Q: The target is an ANR family transcriptional regulator from Vibrio: MINQESPRYQSRAESARKQEINGQFELAFVSWSAAAESALCGQNRHWAQARADHCRAKIATQRRAQEMQEVVHV

The starting nanobody, numbered sequentially along its chain, is: QVQLQESGGGLVQAGGSLRLSCAASGNEEADYNMGWYRQAPGKEREFVAAIIDDDIIKYADSVKGRFTISRDNAKNTVYLQMNSLKPEDTAVYYCASGHGDYWGQGTQVTVSS

A model of the two together, with the target as the first chain:
């Protein structure tokens, strides 16, 4: 039975969390996605997928803000 | 603390190539999840490429087919091979580590037309 999580998930998820806190959302997205692929536990896979989706949303927000700045400076 | 040191930047003509290196030292919190970002003057930092362990690689659409990320685990170093450089690639390039709350110091890449 799956009572333990893979070390690769743990390493990838820890890195993703730190990257997210540091504002490195694209790198965090890749790391959360990789963590989800490595997860043995369904709860952890779902969590990592949810964090990846959060990072994708942050990336989109940053892109929109950047586009507004570029329009103003035209 | 872990330190990231970028090198390999410089001035190059359009169509040229450069290879950037990012060496990590003090790796008690070492992470195999590393990447590159860049920041042009007056713009926000932009994602370029990531490598997760030895088997997951992602690129920004703007650099696909021109840039290659790789790593040498024995040297704790990540590389960014940049080919077919364009003036819009001009930026300070930053290495990013997944275990640190830090960026490298940055290395300037300037592509002249």
């Amino acid at each position: 039975m799956i009572n333990q999580e893979s070390p690769r998930y743990q390493s990838r998820a820890e890195s993703a969390r730190k990257q997210e806190i540091n504002g490195q959302f694209e790198l965090a997205f890749v790391s959360w996605s990789a963590a989800a692929e490595s997860a043995l536990c369904g709860q952890n896979r779902h969590w990592a997928q949810a964090r990846a989706d959060h990072c994708r949303a942050k990336i989109a927000t940053q892109r929109r803000a950047q586009e507004m700045q570029e329009v103003v400076h035209v | 603390q872990v330190q990231l040191q970028e090198s390999g930047g410089g001035l190059v003509q359009a169509g040229g190539s450069l290879r950037l290196s990012c060496a990590a030292s003090g790796n008690e919190e070492a992470d195999y999840n590393m990447g590159w970002y860049r920041q042009a003057p007056g713009k926000e930092r932009e994602f370029v490429a990531a490598i997760i362990d030895d088997d997951i690689i992602k690129y920004a659409d703007s650099v696909k087919g021109r840039f290659t990320i790789s790593r040498d685990n024995a040297k704790n170093t990540v590389y960014l091979q940049m080919n077919s450089l364009k003036p819009e690639d001009t930026a300070v390039y930053y290495c990013a580590s997944g275990h640190g709350d830090y960026w490298g110091q940055g290395t300037q890449v300037t592509v002249s037309s």

A: All structures and outcomes here are computed predictions, not assay results.

Q: The first trial is A50Y, in the binder's CDR2. The starting design has no reliable pose, so the alanine's contacts are unknown. Does this strengthen or weaken the complex?

A: It is predicted to weaken it. The pose remains uncertain, leaving no contacts to explain why.

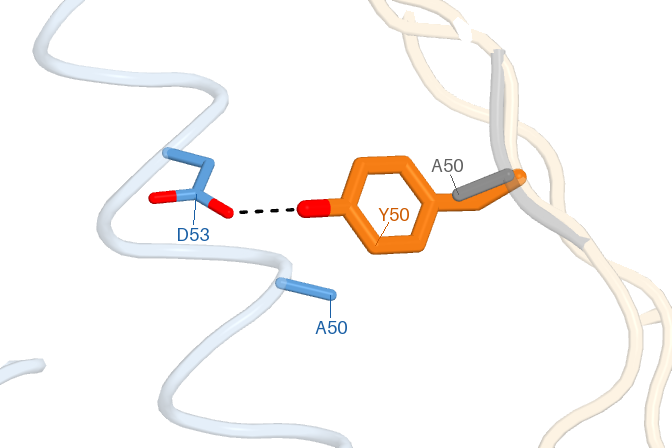
A50Y near target A50 and D53, with the old binder overlaid on the new pose (old side chain gray, new orange, target blue). Only one of the repeated predictions is pictured each time, with dashes for its possible hydrogen bonds; the discussion ignores those that don't recur across predictions.

Q: Next come N33F in CDR1 and D53S in CDR2, also without known contacts. Tighter, looser or the same binding?

A: Looser, by prediction. No dependable pose emerges, and the two effects cannot be separated.

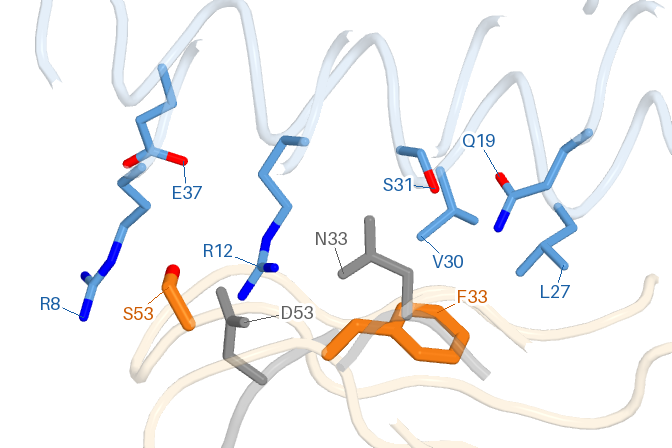
N33F and D53S with target R8, R12, Q19, L27, V30, S31 and E37.

Q: D53Q and K58Y remove two CDR2 charges whose partners are unknown. How does this compare with the baseline?

A: It is predicted to bind worse, again with no settled pose to suggest a cause.

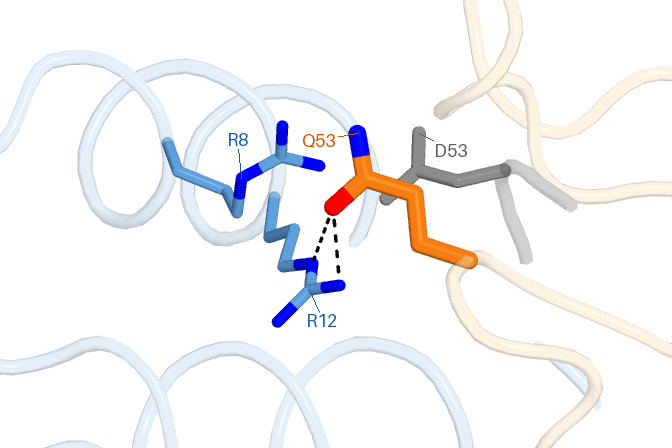
D53Q with target R8 and R12.

Q: Y102T replaces a CDR3 tyrosine, likewise without known contacts, with a small polar residue. Verdict?

A: Beneficial in the prediction, so it becomes the baseline. A pose now emerges, but T102 has no consistent contact with the target. The effect may be indirect, perhaps through the loop's shape.

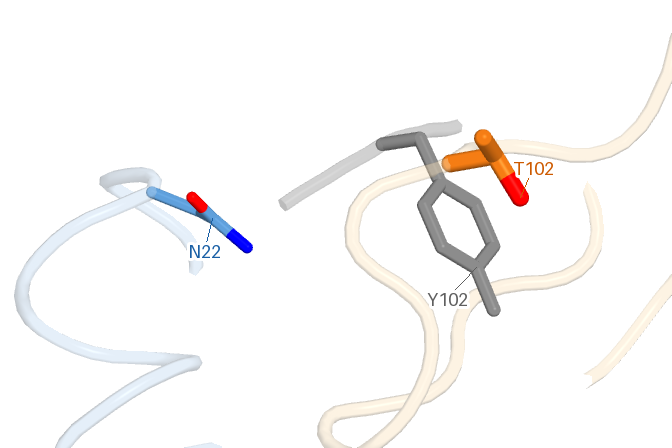
Y102T with target N22.

Q: H99, in CDR3, grazes target S15 and K18. Would H99D lose grip?

A: Yes, its predicted grip loosens and the pose becomes uncertain. Aspartate might seem a good partner for K18, and the contacts don't explain the loss.

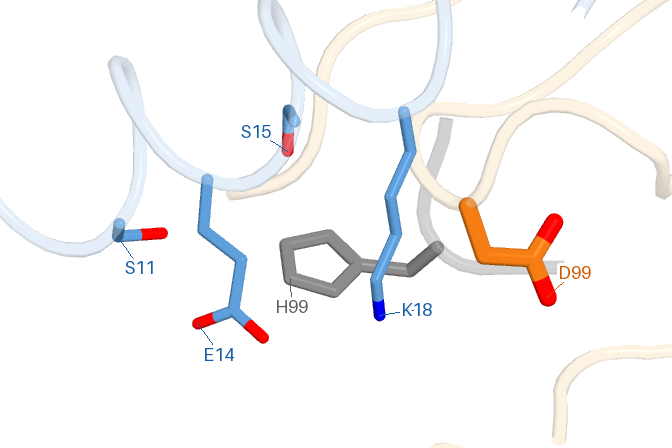
H99D overlaid on the earlier pose, with target S11, E14, S15 and K18.

Q: G35, in CDR1, lightly touches target L27. Does G35L strengthen or weaken the complex?

A: It weakens the modelled complex, leaving no clear pose. There may be no room for a large side chain here.

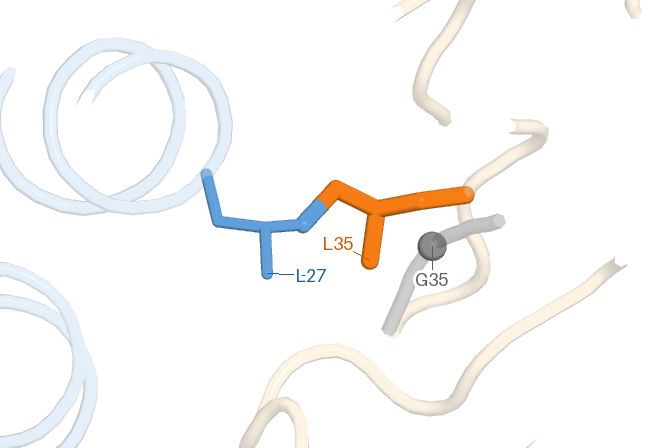
G35L with target L27.

Q: Its neighbor M34 also brushes target L27. With M34V, is binding tighter, looser or the same?

A: About the same, as computed, so the baseline stays. Valine keeps the faint contact, suggesting that either hydrophobic residue will serve.

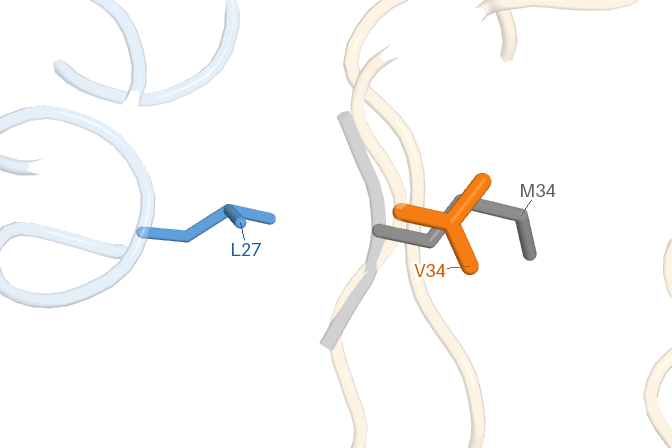
M34V with target L27.

Q: Binder N33 rests against target S15 and hydrogen-bonds to S31, with a backbone hydrogen bond to Q19. Binder A50 packs against V30. How does N33L with A50I compare?

A: It is predicted to bind far worse, with no reliable pose. Leucine cannot make side-chain hydrogen bonds and isoleucine may crowd V30, but either could be responsible.

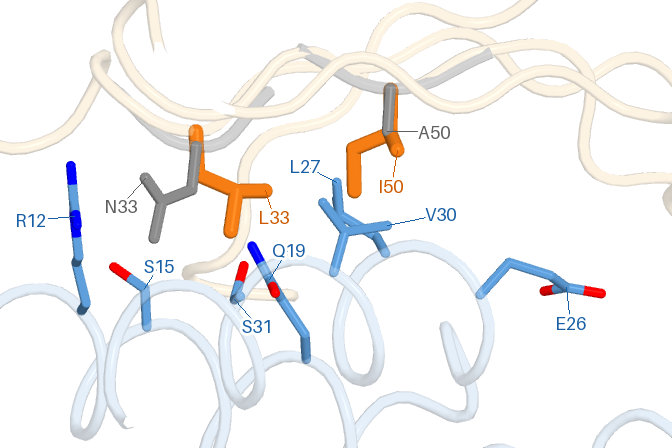
N33L and A50I overlaid on the earlier pose, with target R12, S15, Q19, E26, L27, V30 and S31.

Q: E29, in CDR1, has no lasting target contact, while N33 still meets target S15, Q19 and S31. Verdict on E29D with N33W?

A: Detrimental, by prediction, and the pose is unresolved. Tryptophan's bulk is a plausible cause, though E29D may contribute.

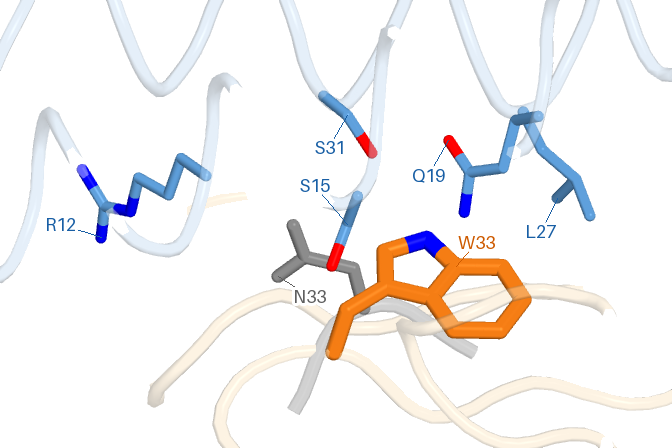
N33W with target R12, S15, Q19, L27 and S31.

Q: Binder D53 forms a salt bridge with target R12, and S97 in CDR3 skims Q24. Would D53K with S97Q lose grip?

A: Yes, its expected grip loosens, with no trustworthy pose. Lysine probably turns attraction to R12 into repulsion, although S97Q's share is unknown.

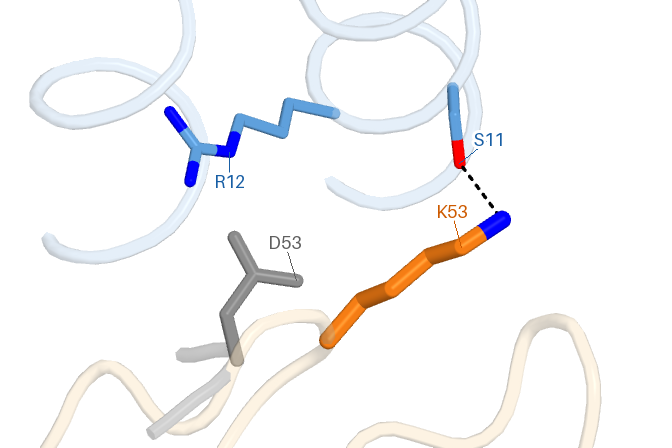
D53K with target S11 and R12.

Q: G98, in CDR3, just reaches target K18 and Q19. Does G98L strengthen or weaken the complex?

A: The prediction is a weaker complex without a clear pose. The loop may need glycine's small size or flexibility to approach the target's helix.

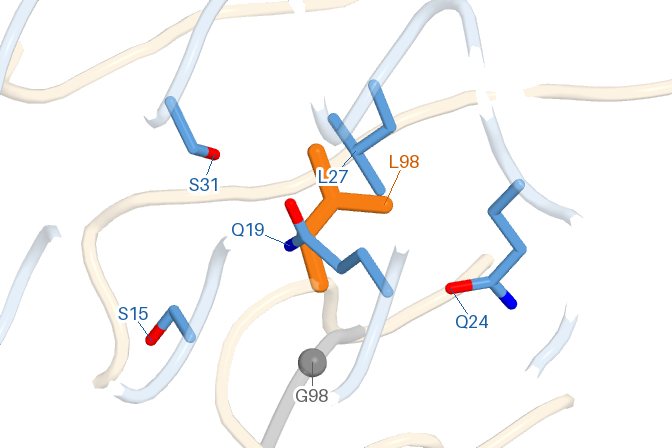
G98L overlaid on the earlier pose, with target S15, Q19, Q24, L27 and S31.

Q: G35E and G98V replace the glycines grazing target L27 and K18/Q19, respectively. Tighter, looser or the same?

A: Far looser in the model, and the pose is lost. Crowding would fit both leucine trials, and glutamate may also bury a charge beside L27.

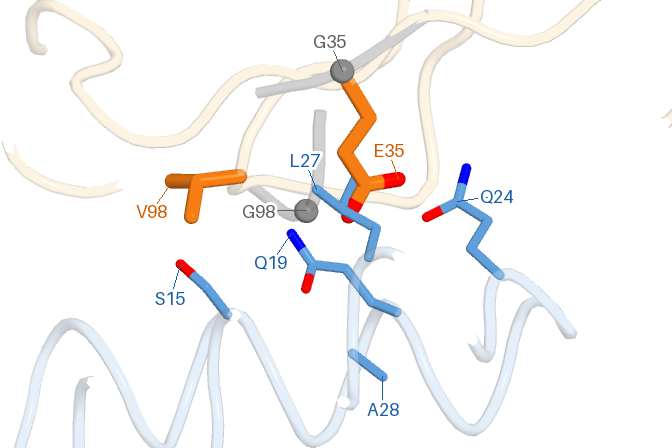
G35E and G98V overlaid on the earlier pose, with target S15, Q19, Q24, L27 and A28.

Q: N33 meets target S15, Q19 and S31, and I52 in CDR2 lies against R12, V30 and S31. How does N33A with I52A compare?

A: It is predicted to bind far better and becomes the baseline. The pose shifts: A33 packs against target V30, while A52 brushes V30 and A34. Binder D31 trades its hydrogen bond to S15 for a salt bridge with R8 and a backbone hydrogen bond to R12, and binder Y32 settles against S15. Binder Y37 loses its hydrogen bond to E26, and K58 leaves V30.

Smaller side chains probably let the helices seat differently. That fits the setbacks with larger residues at position 33, but neither alanine can be credited alone.

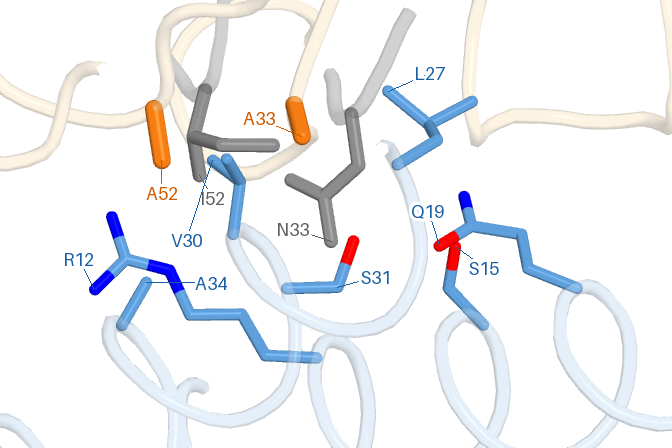
N33A and I52A with target R12, S15, Q19, L27, V30, S31 and A34.

Q: G98 now has a backbone hydrogen bond to target S15, and T102 has no stable contact. Verdict on G98S with T102Y?

A: Detrimental, as computed. S98 hydrogen-bonds to target Q19 instead, binder D101 gains a hydrogen bond to N22, and Y102 finds no regular partner. Extra hydrogen bonds need not help, and earlier trials cast suspicion on both replacements.

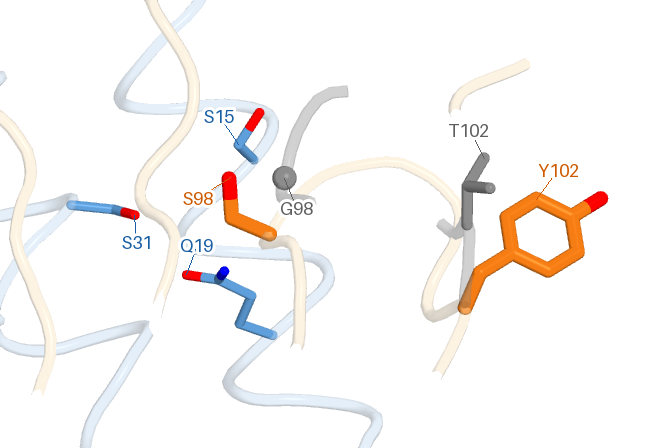
G98S and T102Y with target S15, Q19 and S31.

Q: In CDR2, I57 has no persistent contact, while K58 lies against target E26, F29 and I59. Would I57T with K58L lose grip?

A: No, its predicted grip tightens, and both join the baseline. T57 grazes target V30, and L58 packs against E26 and F29. Binder Y37 regains its hydrogen bond to E26, and A52 sits more firmly on V30. However, binder D54 nears the like-charged E37, the backbone bonds from D31 to R12 and G98 to S15 disappear, and Y32 loses a contact with S11. Leucine may suit the surface around F29, but its effect is not isolated.

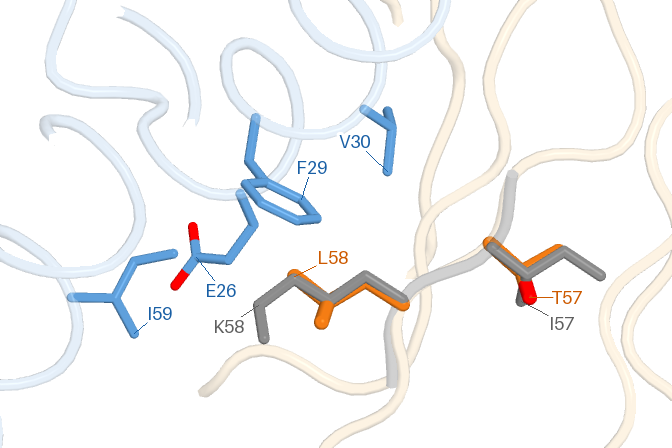
I57T and K58L with target E26, F29, V30 and I59.

Q: I56, in CDR2, packs against target V30, S33, A34 and E37, and G98 has a backbone hydrogen bond to Q19. Does I56L with G98L strengthen or weaken the complex?

A: It greatly weakens the predicted complex. L56 keeps only S33 and A34, and L98 lies against S15 and Q19 without that bond. Binder D31, A33 and Y37 gain packing on R8, V30 and L27, respectively, but L58 leaves F29 and D101 loses a hydrogen bond to Q24. Isoleucine's branching may fit better, though G98L was already unfavorable alone.

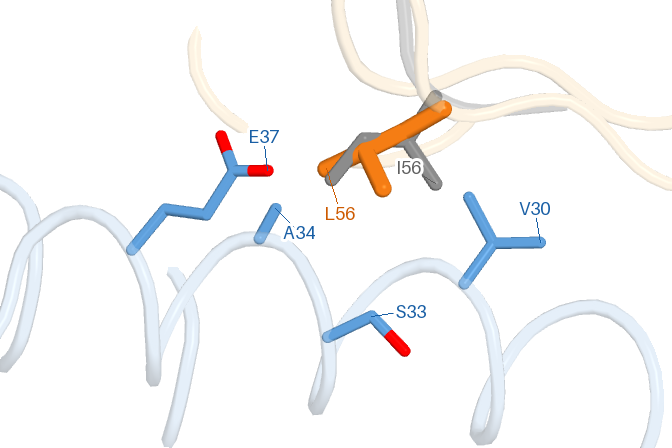
I56L with target V30, S33, A34 and E37.

Q: Which design is best overall?

A: The one carrying N33A, I52A, I57T, K58L and Y102T, which has a confidently modelled interface and is predicted to bind far better than the start: QVQLQESGGGLVQAGGSLRLSCAASGNEEADYAMGWYRQAPGKEREFVAAIADDDITLYADSVKGRFTISRDNAKNTVYLQMNSLKPEDTAVYYCASGHGDTWGQGTQVTVSS

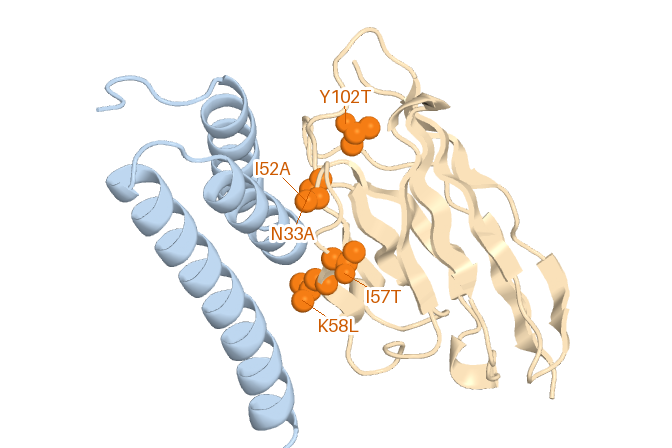
The final complex, with the target pale blue, the binder pale orange and changed side chains as orange spheres.

Q: What does this target want from a binder?

A: The predictions favor compact hydrophobic residues against its helical face: binder A33 on target L27, A50 and A52 on V30, I56 across V30, S33, A34 and E37, and L58 on E26 and F29. Framework F47 and Y37 add packing and a hydrogen bond at E26.

Around that core, they favor acids facing the target's arginines: binder D31 with R8, D53 with R8 and R12, and D61 with R63. In CDR3, G98 makes a backbone hydrogen bond to target Q19, D101 meets N22 and Q24, and threonine is preferred to tyrosine at 102.

They argue against replacing glycines 35 and 98 or putting aspartate at 99. Less certainly, since the evidence comes largely from paired replacements, they disfavor bulk at 33 and 50 and losing the acid at 53.